# Shaping a minibinder against a bacterial MaoC-like protein

The starting design is a 90-residue minibinder that lies against a bacterial MaoC-like domain-containing protein. Its third strand pairs with a target strand, an acidic loop meets a basic target loop, and its helix covers a largely aromatic surface.

Target sequence: MVARNRKQESQMFFDDMPLGKRYTTGSKTLTAEAIIEFAKQWDNQPFHVDEEAAKKSVYGGLIASGFHTILTAFNLTLEASDWSESSMGSPGMSEVRWIKPLYAGDTLRVEAEVTASKASKSKPDRGFVDVQYNILNQNDDLVSSYHSTHMLKRRG

Starting binder: GLSFVQKFKDPNGNDMTATFFMDIRENPDGSAILDLYPEARDASGKVVDPFDDDNEDDDLDGLALQLSDLFYGNPPVIAKMFSEWQKARQ

Predicted structure:
């Protein structure tokens, strides 16, 4: 039994997401095999699919597709934020940035910060929470970032 | 920017269309900042925004969840759009 079950009992609502709240996800290691498999389908460039070609590239090694990095981070945020009862959806991702490559064997985590928290003006049972997601590698280097707005139910 | 369209039915069975946008802002140094978002339209083509705080219609809550799930449930398509953009720059 994994620690995730204890987090499921700790439901998060709009009221638990004030401006300035910070939280950190678990970590995920992207193996060369996973990187190649994703990239062959969706981002088939030599430095994402061929380790020898990647060694000769400006990157000097196999790197994950930038979008593979974002999607991995997104899944980690779902595991870290127990919004299963409160989430009313999100209108997408904004200000998506790629700052540093993620290499095969690197481990990533997400550090999240609430940048705005605003009760709905028209509907008293919910609010809107803006979150900045910073994606870091095992050396605490910023690899990528994005921002999302989440519509969440209020507690009670 | 790039977009793709997906037809679906809302929680009440009405025909809807979702368009997924990738808006790209390129910096002078060649780096980019992307916005990725969906837009829903009803059968008449009218935009329906379930996340608009000025909208007092509670009937849109199911649509909000559904649209969000369609957006995040299609990451391979969004990744493909990103890849096509990167290839076009070469």
């Amino acid at each position: 039994m994994v620690a995730r079950n204890r987090k499921q009992e700790s439901q998060m609502f709009f009221d638990d997401m004030p401006l300035g709240k910070r939280y950190t996800t678990g970590s995920k290691t992207l193996t060369a095999e996973a990187i190649i498999e994703f990239a062959k389908q969706w981002d088939n460039q030599p430095f994402h699919v061929d380790e020898e070609a990647a060694k000769k590239s400006v990157y000097g090694g196999l790197i994950a597709s930038g979008f593979h990095t974002i999607l991995t981070a997104f899944n980690l945020t779902l595991e870290a934020s127990d919004w299963s009862e409160s989430s009313m959806g999100s209108p997408g991702m904004s200000e998506v940035r790629w700052i540093k490559p993620l290499y095969a064997g690197d481990t990533l985590r997400v550090e999240a910060e609430v940048t705005a928290s605003k009760a709905s003006k028209s509907k008293p049972d919910r609010g809107f929470v803006d979150v900045q997601y910073n994606i870091l590698n095992q050396n605490d280097d910023l690899v990528s970032s994005y921002h999302s707005t989440h519509m969440l139910k209020r507690r009670g | 920017g790039l977009s793709f369209v997906q037809k679906f039915k809302d929680p009440n069975g009405n025909d809807m269309t979702a368009t997924f946008f990738m808006d790209i802002r390129e910096n002078p140094d060649g780096s980019a900042i992307l916005d990725l978002y969906p837009e829903a339209r009803d059968a008449s083509g009218k935009v329906v925004d379930p996340f608009d705080d000025d909208n007092e219609d509670d009937d849109l809550d199911g649509l909000a969840l559904q649209l969000s799930d369609l957006f995040y449930g299609n990451p391979p398509v969004i990744a493909k759009m990103f890849s096509e953009w990167q290839k076009a720059r070469q």

Every structure and effect described here is predicted, and none comes from a binding measurement. Each round modifies the baseline, the best design so far, and substitutions always refer to the binder.

## The helix and its surroundings

What happens with E56K/K80R? The design ranks about the same. Loop residue E56 only grazes target S122 and K123, and lysine makes no lasting contact. On the helix, R80 rests more fully against target W42 than K80 does, without a clear benefit.

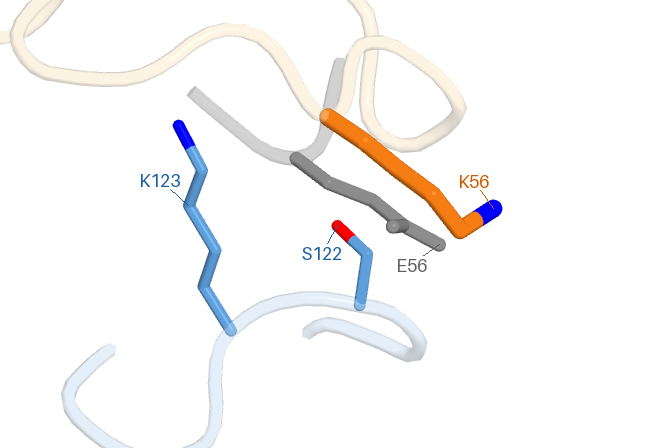
E56K beside target S122 and K123, with the old side chain gray, the new one orange and target residues blue. The close-ups each come from a single predicted structure, whose polar contacts are dashed; the text counts only contacts that most of the models share.

How does R25P/Y72R fare? It ranks far worse. Helix residue Y72 lies against target F74, S90, G92 and M93, hydrogen-bonding to S90 and the G92 backbone, whereas arginine keeps only F74. A flexible, charged chain probably suits this site poorly, though proline may also disturb the binder's second strand.

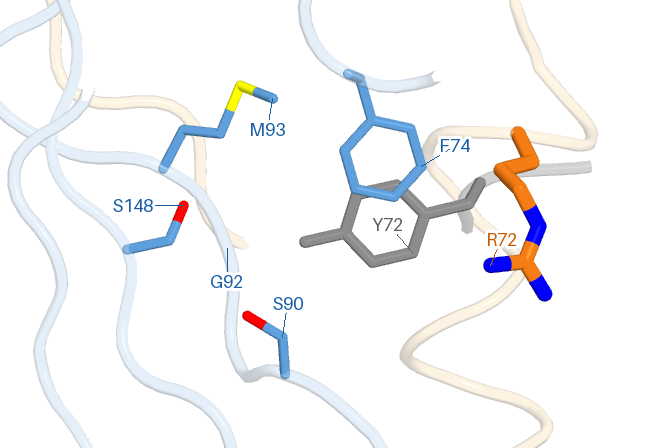
Y72R among target F74, S90, G92 and M93.

And A64P/S68G, both in the helix? Predicted affinity is much lower, and the binder cannot be placed reliably. A64 only skirts the target, but S68 touches target G89 and hydrogen-bonds to the S90 backbone. Glycine removes that side chain, and both new residues tend to destabilize helices, so the fold may suffer too.

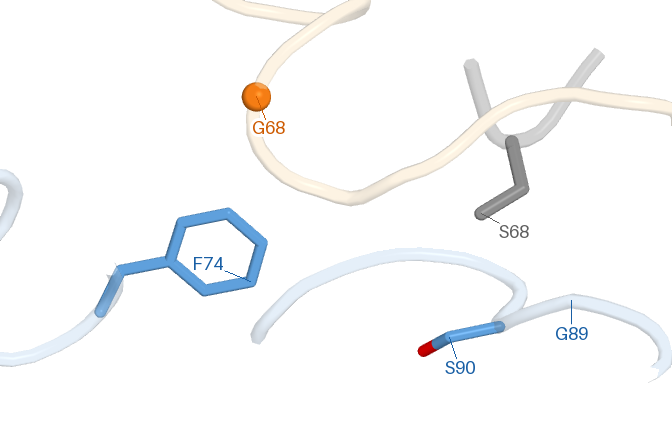
S68G near target G89 and S90, with the variant laid onto the earlier pose.

What about D61A/A79S, farther apart on the helix? It comes out ahead in the prediction and becomes the baseline. Alanine at 61 gives up a salt bridge to target R126 but removes a negative charge near target D125. S79 retains contact with target F38 and F67 and adds a hydrogen bond to the W42 backbone, which binder K80 now also bonds through its own backbone. These bonds may anchor the helix, although neither substitution is tested alone.

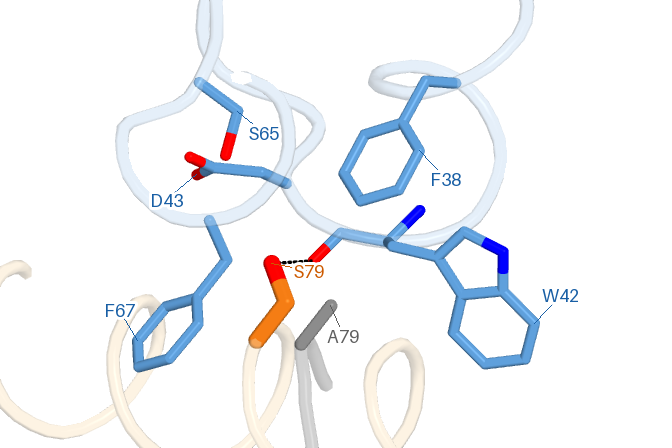
A79S beside target F38, W42 and F67.

Where does P76S/F82L land? Far behind the baseline in the prediction. P76 leans on target W42, and serine loses that contact. F82 spans target F67 and W98, while the smaller leucine reaches only F67. Less coverage of these aromatic rings is a likely cost.

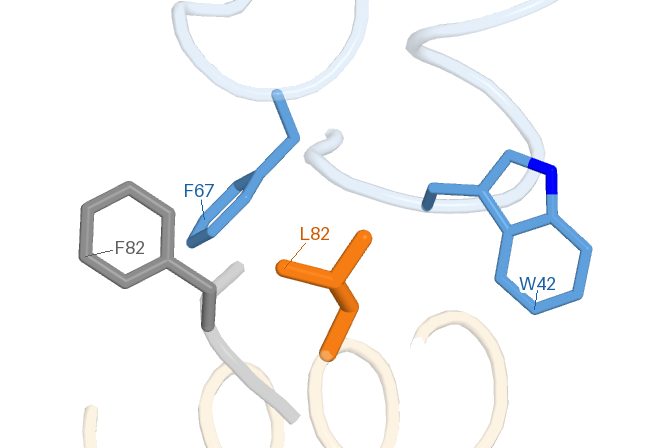
F82L near target W42 and F67, with the old binder laid onto the new pose.

What follows from L65I/K80L? The design is predicted to bind more weakly. I65 touches target M88 as leucine does, and L80 still touches target W42, but its backbone hydrogen bond disappears. That loss could matter, as could isoleucine's poorer fit to a helix.

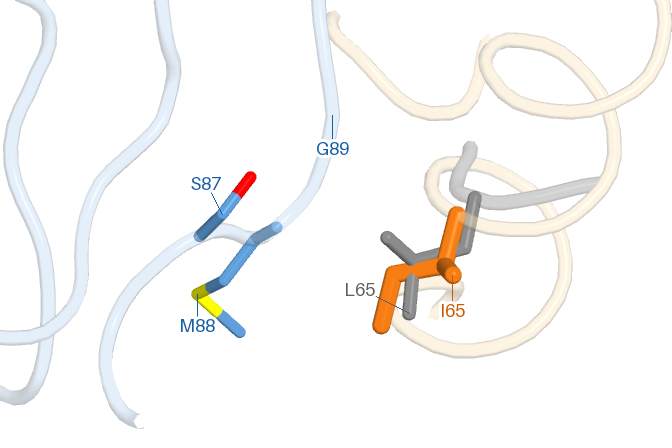
L65I beside target S87, M88 and G89.

## The strands and the acidic loop

What does R25H/F51M do? It ranks far worse, with no dependable placement on the target. In the baseline, R25 forms a salt bridge with target E95, and loop residue F51 covers target G89, S90, P91 and M151. Flexible methionine may be a poor replacement for that flat ring, but the histidine's share is unknown.

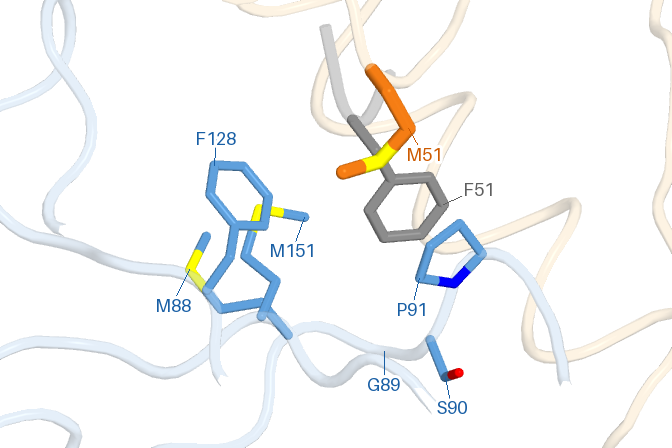
F51M near target G89, S90, P91 and M151.

How about L34M/D57M? Predicted affinity is again much lower, and the pose is uncertain. Loop residue D57 hardly reaches target K123. L34, however, pairs its backbone with target E95 and V96 while its side chain meets F67 and W98. Its branched shape may matter, though D57M could instead upset the loop.

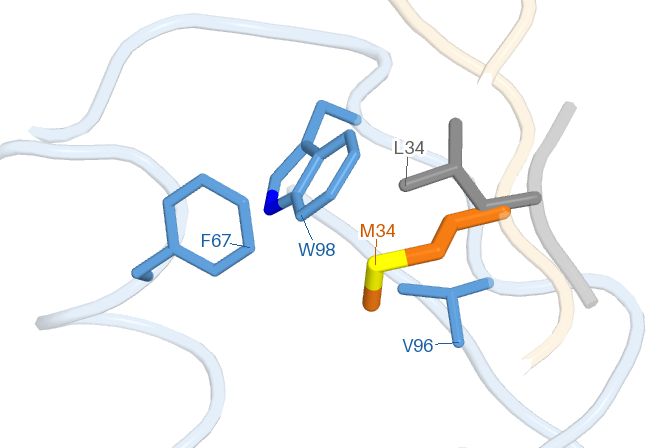
L34M beside target F67, V96 and W98.

What comes of I33F/A64S? It falls far behind in the prediction. F33 touches target E95 and R97 just as isoleucine does, and helix residue S64 adds a hydrogen bond to the target M88 backbone. Elsewhere, binder R25 loses its salt bridge and binder L36 leaves target F67. The bulky ring may shift the strand, but the contacts do not readily explain so large a drop.

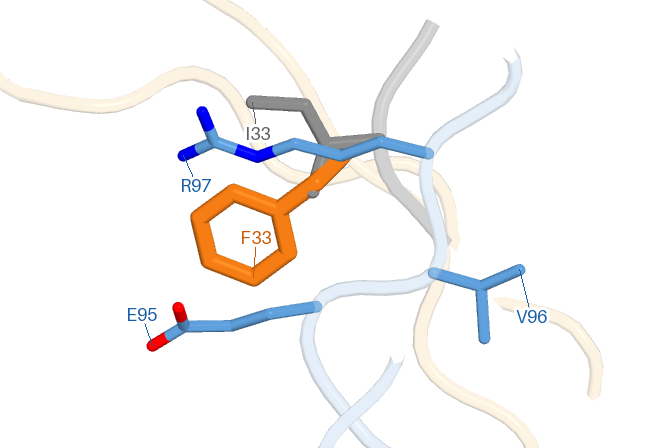
I33F next to target E95, V96 and R97.

And A32E/Q90M? The ranking is essentially unchanged. Strand position 32 only brushes target V96 and R97 with either side chain, and the binder's last residue loses a faint contact with target Q45. Both positions seem peripheral.

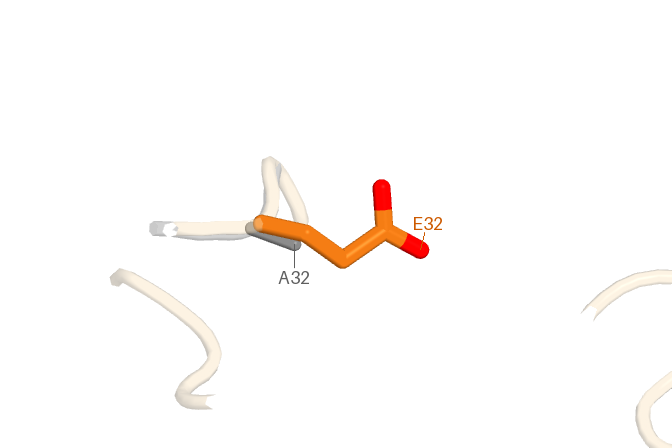
A32E, with no target residue close enough to draw.

## Along the helix and back to the strand and loop

What is the effect of R25K/I78F? The design is predicted to bind more tightly and becomes the baseline. K25 gives up the salt bridge to target E95, so that bridge appears dispensable. Helix residue F78 meets target F67, as isoleucine does, while binder M22 gains contact with F67 and binder S79 with target W42. The larger ring plausibly fills out this hydrophobic cluster, though the lysine may contribute too.

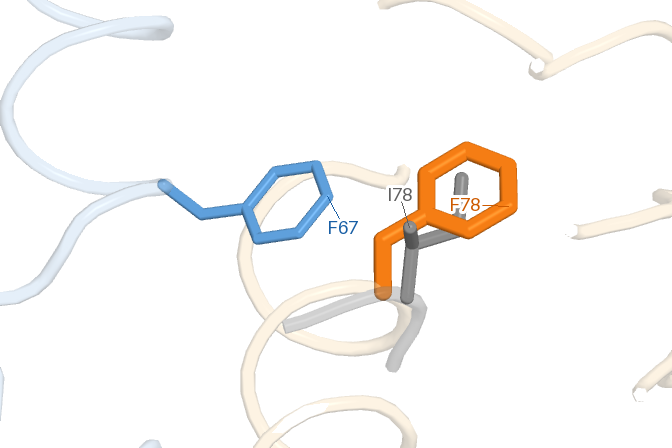
I78F against target F67.

How does E56K/K80R fare on this baseline? It ranks about level once more. K56 now touches target S122, and R80 adds a hydrogen bond to the target Q41 backbone while keeping its hold on W42. Binder M22 meanwhile loses target F67. Added contacts need not raise predicted affinity.

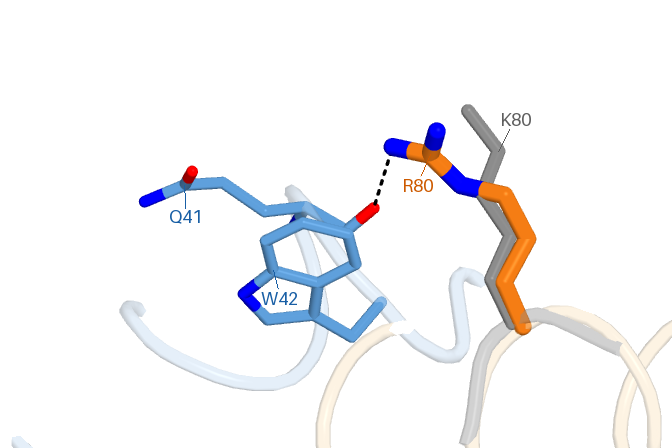
K80R beside target Q41 and W42.

What about Y72F/S79I, which removes two hydroxyls? It ranks worse. F72 keeps its contacts with target F74, S90 and M93 but cannot hydrogen-bond to S90. I79 loses target F38 and the bond to the W42 backbone, and binder K80 loses its backbone bond as well. Either hydroxyl could matter, as could isoleucine's bulk.

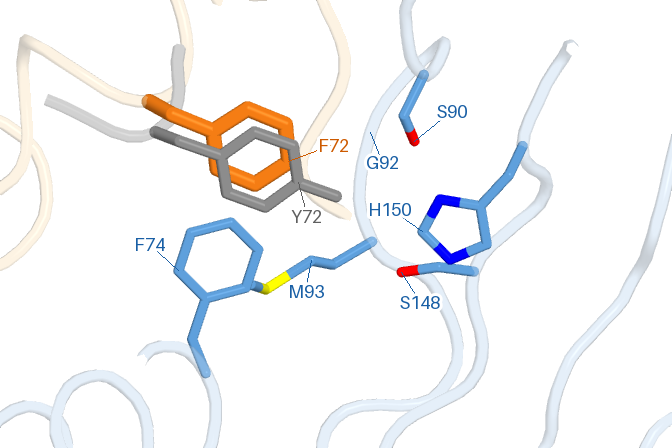
Y72F among target F74, S90 and M93.

Where does I33T/A61D come out? About even with the baseline. Threonine, branched like isoleucine, keeps the contacts with target E95 and R97. D61 regains its salt bridge to target R126, while binder D59 loses its own, so the aspartates seem to trade roles. This hints that S79 mattered more than A61 in their earlier pairing.

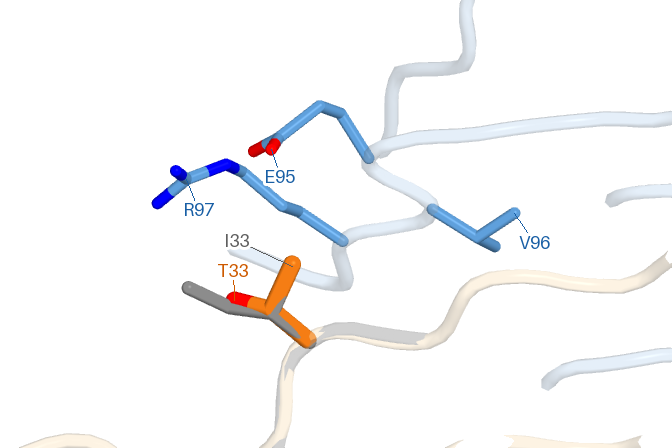
I33T next to target E95, V96 and R97.

What happens with D53E/P76S? Predicted affinity is much lower. Loop residue D53 hydrogen-bonds to target S120, S122 and the K121 backbone. The longer glutamate keeps most of this but loses its side-chain bond to S122. S76 still touches target W42 this time, yet binder S79 loses target F38, as in the earlier P76S round. The proline may position the helix, though it is never changed alone.

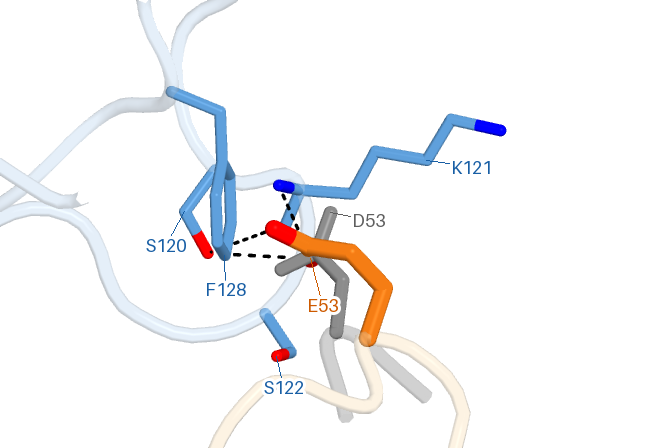
D53E among target S120, K121, S122 and F128.

## What this target wants

The best design carries R25K/D61A/I78F/A79S and ranks far better than the start, with a confidently predicted interface.

Final binder: GLSFVQKFKDPNGNDMTATFFMDIKENPDGSAILDLYPEARDASGKVVDPFDDDNEDDDLAGLALQLSDLFYGNPPVFSKMFSEWQKARQ

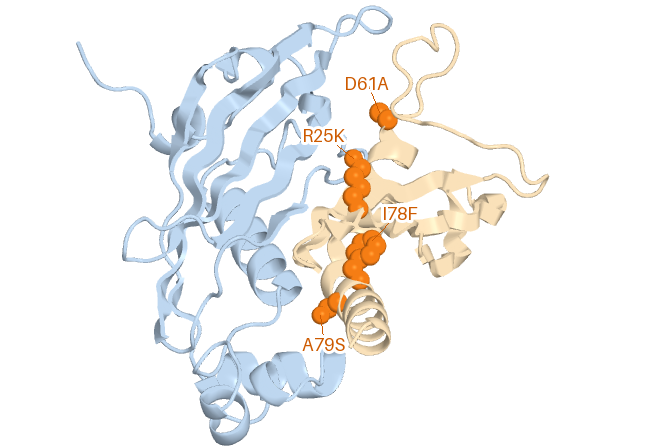
The final complex, with the target pale blue, the binder pale orange and the changed side chains as orange spheres.

Because substitutions come in pairs, these preferences are inferences. The predictions favor a binder strand paired with target M93, E95 and V96, with leucine at 34 and a compact, branched residue at 33. Around target F67 and W98, they favor large hydrophobic side chains, especially binder F78 and F82. Near target W42, they favor binder P76, a small hydrogen-bonding serine at 79, and lysine or arginine at 80.

Along target G89 to M93, the preferred binder residues are the aromatic F51 and the hydroxyl-bearing S68 and Y72, while the short, acidic D53 suits the target loop at S120 to S122. Binder positions 32, 56, 61 and 90 appear tolerant. The predictions argue against proline or glycine at 64 and 68, bulk at 33 or 79, and replacing the interface's aromatic rings with smaller or more flexible chains.